# Reading a minibinder's interface with a nucleotidyltransferase family protein

The starting design is an 80-residue helical minibinder that rests its first two helices, and the loop between them, against a nucleotidyltransferase family protein.

Target: MSHVPPALFVALTELVPELHVHCAEPWCLIGSAGALLLGADVGVADVDVLVSRADADVLMTRWADRRDASHAPADGDRFRSHFARFRFPGLPVEVMGGLELDAGEGWQPVSPGKLVLVGLQGLAVPVPALDEQIRIFESFGRDKDRARAAALRKLRQPPSVLPIVSSS

Starting binder: MEIKEQIKRIIEQIKEILKKEKLSPWVLEIIKEMLLIAKENGDKEKAEIVKELFEKIEEVKGDKELRIKYLNEYAEKLLK

Modelled complex:
Amino acid sequence: MSHVPPALFVALTELVPELHVHCAEPWCLIGSAGALLLGADVGVADVDVLVSRADADVLMTRWADRRDASHAPADGDRFRSHFARFRFPGLPVEVMGGLELDAGEGWQPVSPGKLVLVGLQGLAVPVPALDEQIRIFESFGRDKDRARAAALRKLRQPPSVLPIVSSS
Amino acid sequence: MEIKEQIKRIIEQIKEILKKEKLSPWVLEIIKEMLLIAKENGDKEKAEIVKELFEKIEEVKGDKELRIKYLNEYAEKLLK
């Protein structure tokens, strides 16, 4: 196993095939799992899945027996989606259908532009590309989001810029 | 995990995807993941087989019976 925590790998092994079979529109993992899969040094306590609203309806029907009857997610004044939390082995899974953010200018869709597939022991896991994840975390703007953006920025640090030293 | 097991996992996933009327938007990219696995392991023969599978599925993905037939034929080559 690479640097992926065992609990995350167990969850992804069951989750990812289901998403590929049952989602008809583009989807991806966001949040700390998306960042970790690109190599960021972050902790992962749950798996956040960004899907269309229509695909969220499909998953809610299919995974009804996994449904965790928790209350709505925190920060409802800033985030809204067709949301459900599901029990999976390893880590809980949160599905956000048609996620929107209100950062002070009204509700705007959270829409990653570029996605990449991360290969993980025969799983193919779509996540937003590095620059897209950084943009999204910075738009979310919570302390934890800024920390995750910072962790991702370390992966994009240019090669060390050596001082130009005059040999004379 | 062994390369054969990784390829088997992906093939089983693709089989389920190809049975659906609305295909995953990632189906061709998932096939590319097998190509990357074969290339990273220096298996030129499997890489060529996967490349052929990619081309066949890309051509015929609108034909459910034919795309499943091709997947089964190429899966036998890849898992043996």
């Amino acid at each position: 196993m690479s640097h992926v925590p065992p609990a995350l790998f167990v969850a992804l092994t069951e989750l990812v095939p289901e998403l590929h079979v049952h989602c008809a529109e583009p989807w991806c993992l966001i949040g700390s799992a998306g960042a970790l899969l690109l190599g960021a040094d972050v902790g992962v306590a749950d798996v956040d899945v960004l899907v269309s609203r229509a695909d969220a309806d499909v998953l809610m029907t299919r995974w009804a027996d996994r449904r965790d009857a928790s209350h709505a997610p925190a920060d409802g004044d800033r985030f809204r989606s067709h949301f459900a939390r599901f029990r999976f082995p390893g880590l809980p899974v949160e599905v956000m259908g048609g996620l929107e953010l209100d950062a002070g200018e009204g509700w705007q869709p959270v829409s990653p532009g570029k996605l990449v597939l991360v290969g993980l022991q025969g799983l193919a896991v779509p996540v937003p590309a590095l620059d897209e994840q950084i943009r999204i975390f910075e738009s979310f703007g919570r302390d934890k989001d800024r920390a995750r953006a910072a962790a991702l920025r370390k992966l994009r640090q240019p090669p060390s810029v050596l001082p130009i030293v005059s040999s004379s | 995990m062994e390369i054969k097991e990784q390829i088997k996992r992906i093939i089983e996933q693709i089989k389920e995807i190809l049975k659906k009327e609305k295909l995953s938007p990632w189906v061709l990219e998932i096939i590319k993941e097998m190509l990357l696995i074969a290339k990273e392991n220096g298996d030129k023969e499997k890489a060529e087989i996967v490349k052929e599978l990619f081309e066949k599925i890309e051509e015929v993905k609108g034909d459910k019976e034919l795309r499943i037939k091709y997947l089964n034929e190429y899966a036998e080559k890849l898992l043996k």

The binder's first helix runs from the target's Q121–G122 loop to the helix carrying H20 and V21. The connecting loop passes over target residues A24 to P26. From the second helix, binder W26 reaches a patch formed by the target's H20, W27, L115, L117 and P126.

All structures and effects on binding here are computational predictions, not measurements. Each trial modifies the baseline, meaning the best design so far.

## 1. Position 26

In the model, does W to F at position 26 tighten or loosen the complex? It loosens it. The smaller ring keeps most of the tryptophan's patch and picks up the target's P26, but loses target L117. Phenylalanine may fill this surface less well with its present neighbors.

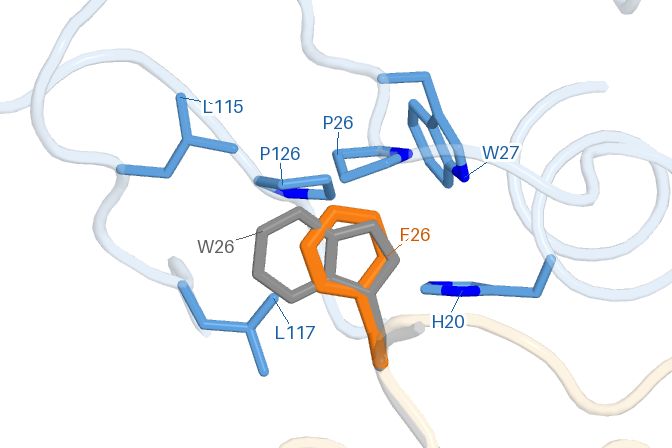
W to F at position 26 beside target H20, W27, L115 and L117, with the old side chain gray, the new one orange and target residues blue. The close-ups each come from a single predicted structure, whose polar contacts are dashed; the text counts only contacts that most of the models share.

## 2. Position 29

Is E to P at position 29 a predicted improvement? Yes, and it becomes the baseline. Both side chains only graze the target's L117, so the contacts don't explain the gain. Proline may help by stiffening the beginning of the second helix.

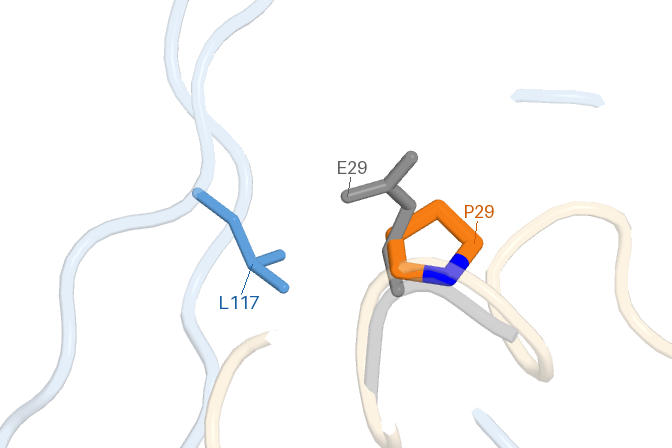
E to P at position 29, with target L117.

## 3. Position 6

Does Q to F at position 6 make the modelled binder stickier? No, far less sticky, and it has no reliable placement. The glutamine lies against the target's Q121 and G122. This loop offers backbone hydrogen-bonding groups, which probably suit an amide better than a bulky nonpolar ring.

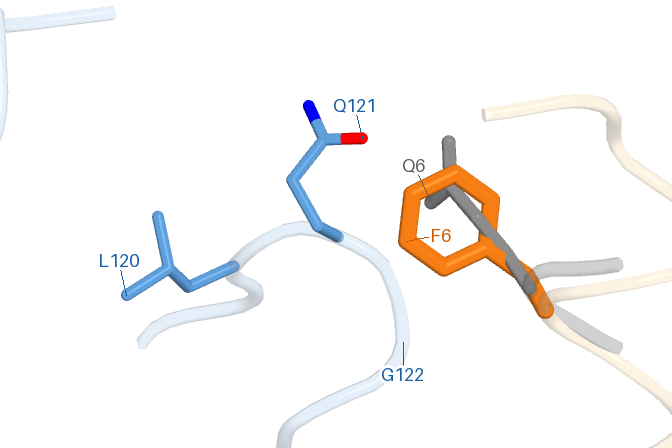
Q to F at position 6, overlaid on the earlier pose, with target L120, Q121 and G122.

## 4. Positions 9 and 26

With R to H at position 9 and W to S at position 26, is the predicted binder stronger or weaker? Much weaker. Histidine keeps the arginine's contact with target G122 but loses its hydrogen bond to the Q121 backbone. The binder also shifts pose, with S26 making backbone hydrogen bonds to target L115 and L117. Losing the aromatic ring is a plausible cause, though neither substitution is isolated.

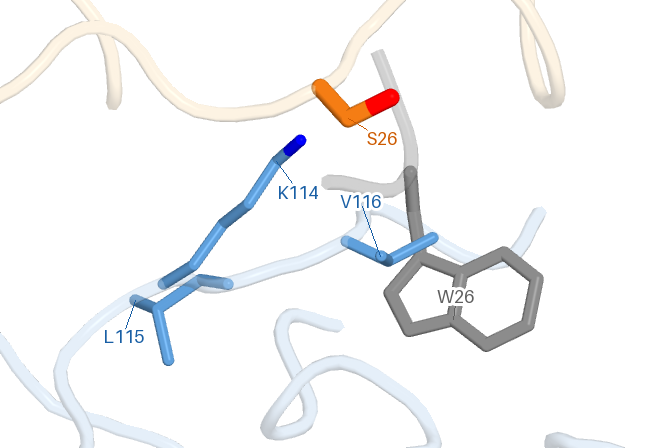
W to S at position 26, with the old binder overlaid on the new pose near target K114, L115 and V116.

## 5. Positions 20 and 22

What happens to predicted affinity with K to R at position 20 and K to L at position 22? It falls sharply. These loop lysines rest on the target's V21 and A24, and the variant finds no dependable pose. Either the broader arginine tip or the branched leucine might fit poorly here.

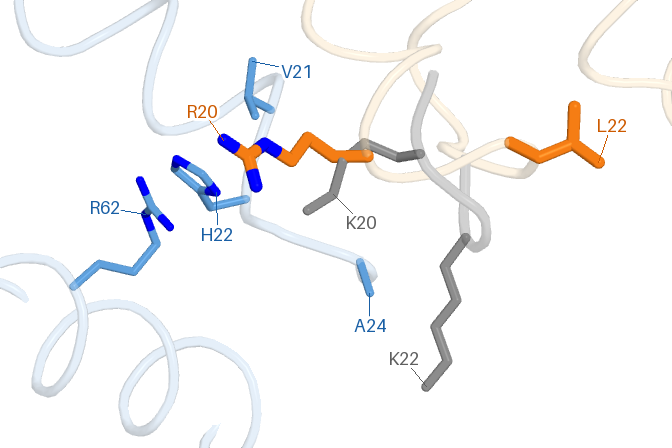
K to R at position 20 and K to L at position 22, with target V21, H22, A24 and R62.

## 6. Position 16

Does E to D at position 16 tighten or loosen the modelled complex? It loosens it considerably. Aspartate actually sits against the target's V21, which glutamate only brushes in this baseline, so contacts offer no explanation. Aspartate's lower helix propensity could be responsible.

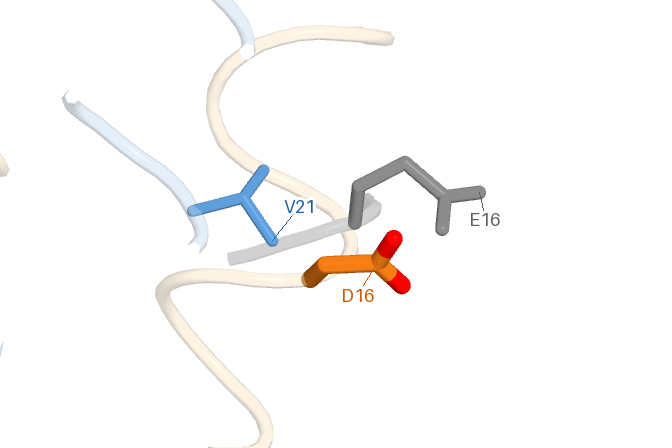
E to D at position 16, with target V21.

## 7. Position 13

Is Q to M at position 13 a computed improvement on the baseline? No, it's a step backward. Methionine preserves the packing against target P17 and H20, but cannot replace the glutamine's hydrogen bond to the P17 backbone. That suggests a polar tip is useful here.

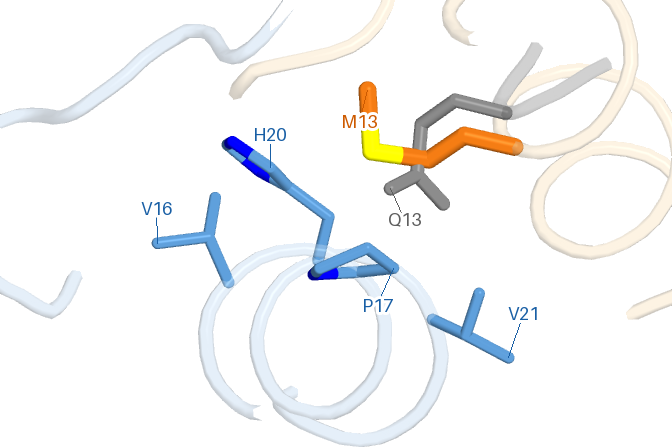
Q to M at position 13, with target V16, P17, H20 and V21.

## 8. Positions 13 and 29

Do Q to Y at position 13 and P to S at position 29 make the binder stickier in the model? No, much less sticky. Tyrosine still touches target P17 and H20, but trades the P17 hydrogen bond for bonds to the backbone of G122 and A124. Serine, like proline, hardly meets target L117. The bulky ring, the loss of proline or both could be at fault.

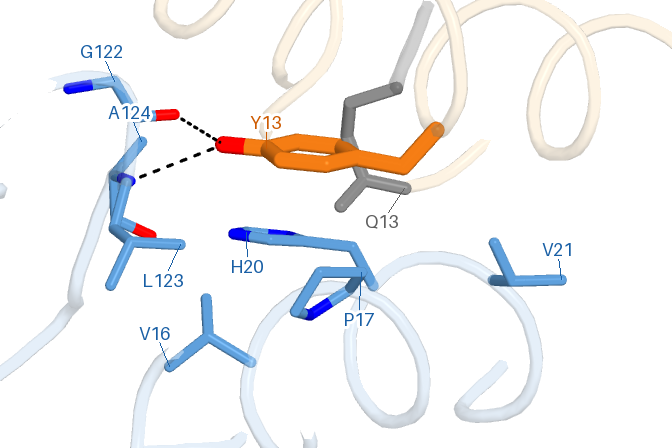
Q to Y at position 13, with target P17, H20, G122 and A124.

## 9. Positions 6 and 23

Would Q to Y at position 6 and L to N at position 23 give a stronger or weaker predicted binder? A far weaker one, with no settled pose. Another ring replaces the glutamine beside target Q121 and G122, echoing trial 3. Binder L23 only skims target A24, but could matter to the binder's own fold.

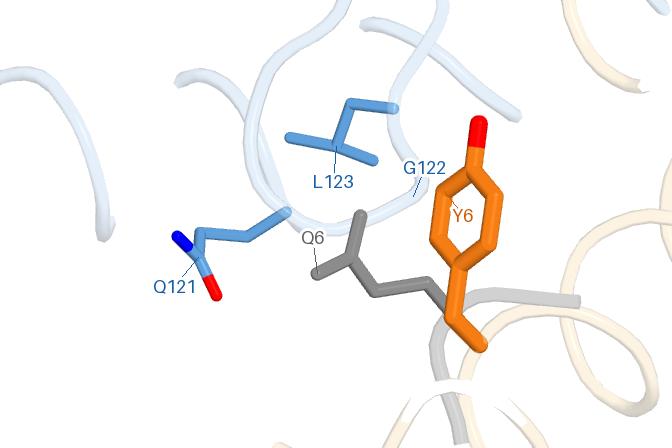
Q to Y at position 6, overlaid on the earlier pose, with target Q121, G122 and L123.

## 10. Positions 6 and 9

How does predicted affinity respond to Q to I at position 6 and R to D at position 9? It drops steeply, and the placement becomes uncertain. Both original residues contact the target's Q121–G122 loop. Isoleucine has no polar tip, and aspartate cannot donate the arginine's hydrogen bond, so either may weaken that attachment.

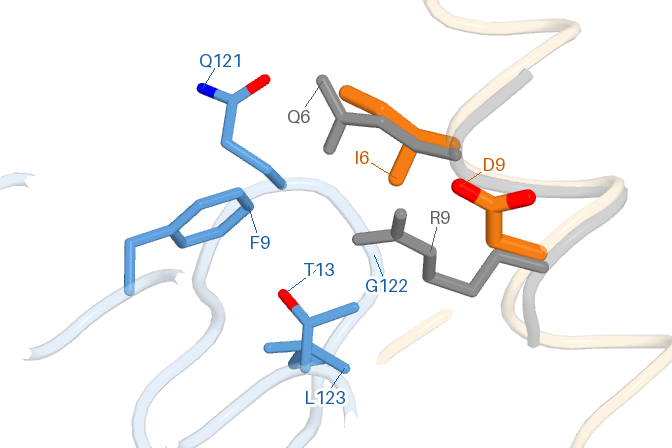
Q to I at position 6 and R to D at position 9, overlaid on the earlier pose, with target Q121, G122 and L123.

## 11. Position 25

Does P to V at position 25 tighten or loosen the computed complex? It loosens it greatly. The proline sits against the target's E25 and P26, while valine makes no consistent contact. Binder K22 also leaves target A24. Proline's rigid ring probably shapes the loop to meet this edge.

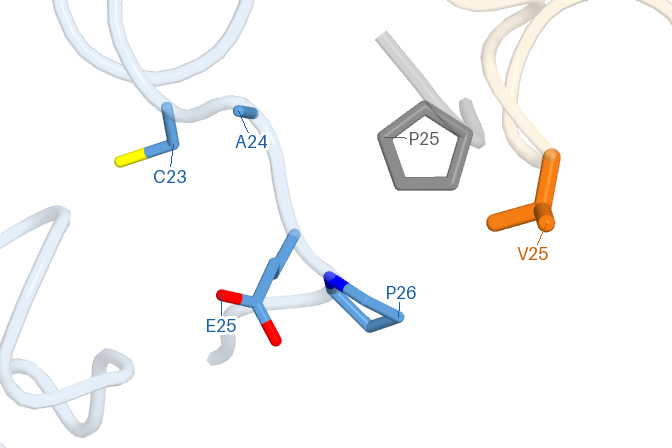
P to V at position 25, with target C23, A24, E25 and P26.

## 12. Positions 10 and 13

Are I to N at position 10 and Q to S at position 13 a predicted improvement? No, they are a large step backward, leaving no trustworthy pose. The isoleucine covers target G122, and the glutamine reaches P17 and H20. A polar residue at the first site and a short one at the second may both cost packing.

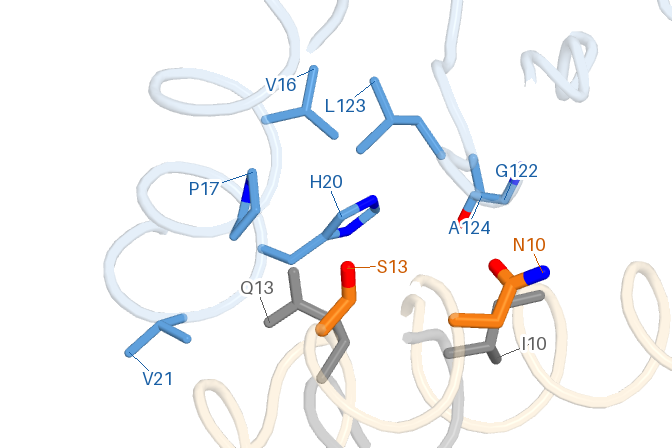
I to N at position 10 and Q to S at position 13, with target P17, H20 and G122.

## 13. Position 9

Is the binder predicted to be stickier with R to F at position 9? No, far less sticky. Phenylalanine keeps contact with target G122 and L123 and adds P17, but the hydrogen bond to the Q121 backbone disappears. Extra nonpolar contact apparently cannot make up for the arginine.

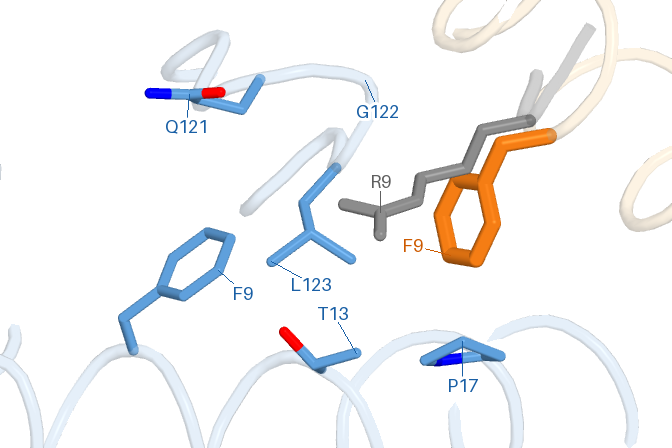
R to F at position 9, with target P17, Q121, G122 and L123.

## 14. Positions 26 and 30

Do W to F at position 26 and I to L at position 30 give a stronger or weaker modelled binder? Stronger, and both join P29 in the baseline. Phenylalanine now touches the tryptophan's whole patch, including target L117, and adds target P26. Leucine meets target H20 as isoleucine did, and binder E33 gains target A124.

The same phenylalanine lost ground in trial 1, without P29 or L30. Its fit seems to depend on its neighbors, though the leucine could also supply the gain itself.

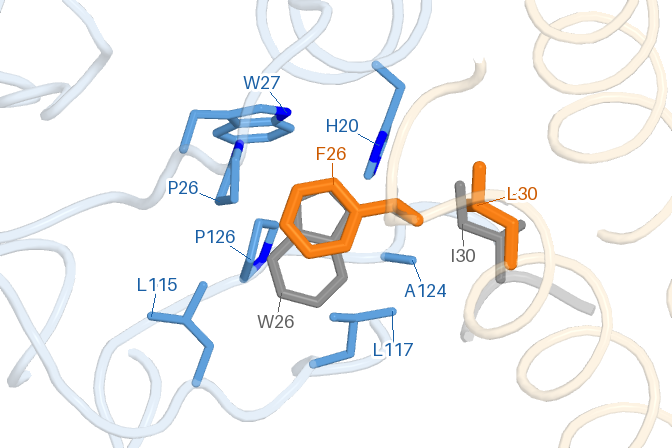
W to F at position 26 and I to L at position 30, with target H20, P26, W27, L115, L117 and P126.

## 15. Position 17

What does I to H at position 17 do to predicted affinity? It lowers it sharply. Histidine keeps the isoleucine's contact with target H20 and adds a hydrogen bond to it. However, binder Q13 leaves target P17 for other partners, and binder Q6 loses its bond to the target's G122 backbone. The new bond may come at the expense of the first helix's fit.

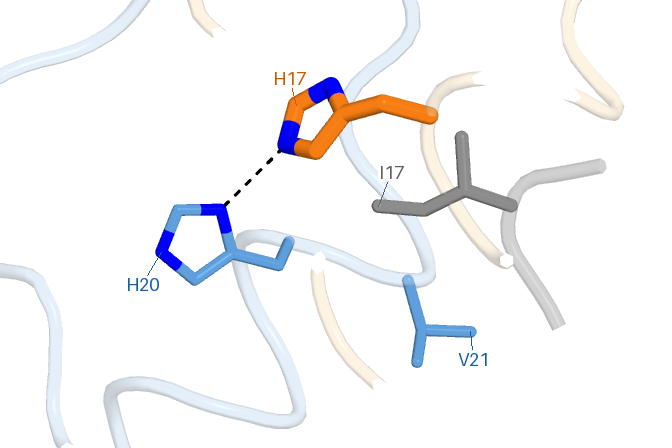
I to H at position 17, with target H20 and V21.

## 16. Position 33

In the model, does E to L at position 33 tighten or loosen the complex? It loosens it substantially. Leucine keeps target A124 and adds G119, but binder F26 loses target P26, and binder Q6 loses its hydrogen bond to target G122. A nonpolar group here may nudge the binder away from better contacts.

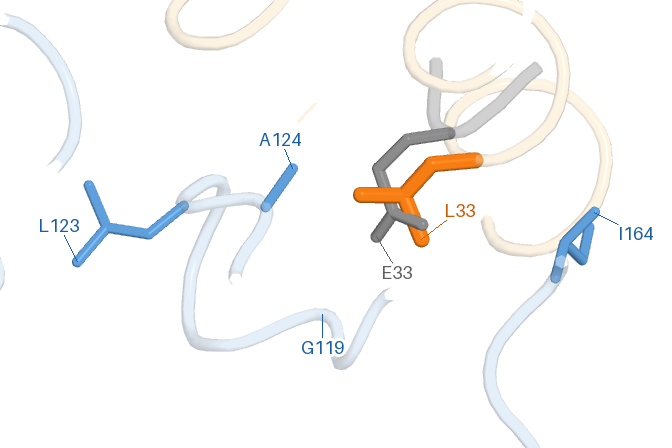
E to L at position 33, with target G119, L123 and A124.

## 17. Positions 17 and 30

Do I to H at position 17 and L to I at position 30 improve on the baseline's predicted binding? No, they are a step backward. Histidine again bonds to target H20, while residue 30 moves from H20 to target L117 and A124. The loss is milder than with histidine alone, suggesting that the preferred side chain at 30 depends on residue 17.

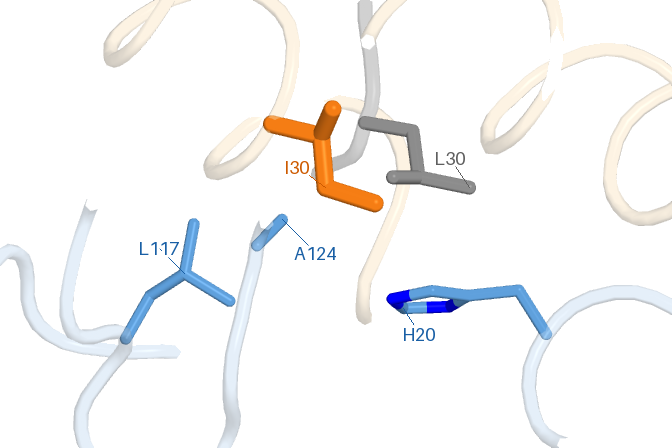
L to I at position 30, with target H20, L117 and A124.

## 18. Position 17

Does I to L at position 17 make the modelled binder stickier? No, much less sticky. Leucine still touches target H20, but binder Q13 leaves target P17, as it does with histidine. Binder K22 and P25 also lose target A24 and E25. Isoleucine's particular shape seems to matter, beyond being nonpolar.

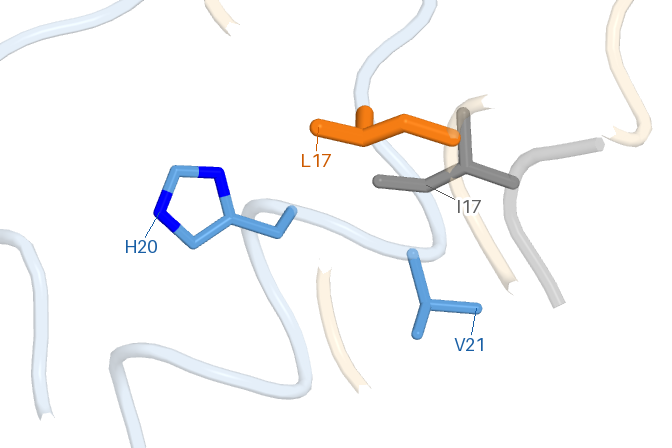
I to L at position 17, with target H20 and V21.

## What this target wants

The best design comes from trial 14 and carries W to F at position 26, E to P at position 29 and I to L at position 30. Its predicted binding is far better than the start's, with a confidently modelled interface.

Final binder: MEIKEQIKRIIEQIKEILKKEKLSPFVLPLIKEMLLIAKENGDKEKAEIVKELFEKIEEVKGDKELRIKYLNEYAEKLLK

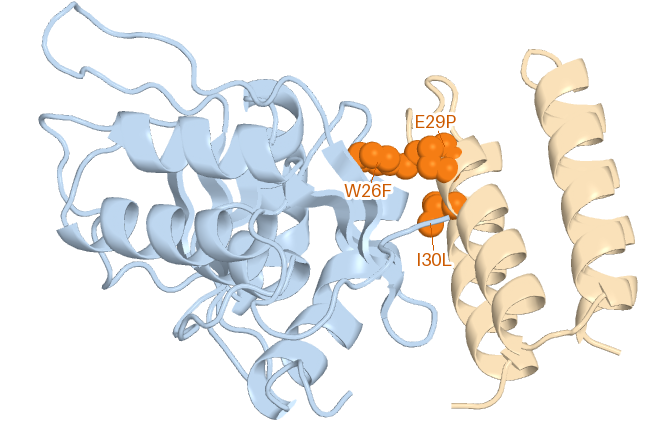
The final complex, with the target pale blue, the binder pale orange and side chains that differ from the start as orange spheres.

At the target's Q121–G122 loop, the predictions favor long hydrogen-bond donors, binder Q6 and R9, with I10 packed alongside. Along the target's P17, H20 and V21, they favor binder Q13, E16 and I17, where even close relatives at 16 and 17 fare poorly.

On the patch around target W27, L115 and L117, they favor an aromatic residue at binder position 26, best as phenylalanine together with P29 and L30. Binder P25 and E33 are worth keeping, as are K20 and K22, though those two were only changed together.

The predictions argue against rings at binder positions 6 and 9, leucine at 33, and giving up the proline at 25. Above all, they discourage chasing an extra contact that disturbs the surrounding fit.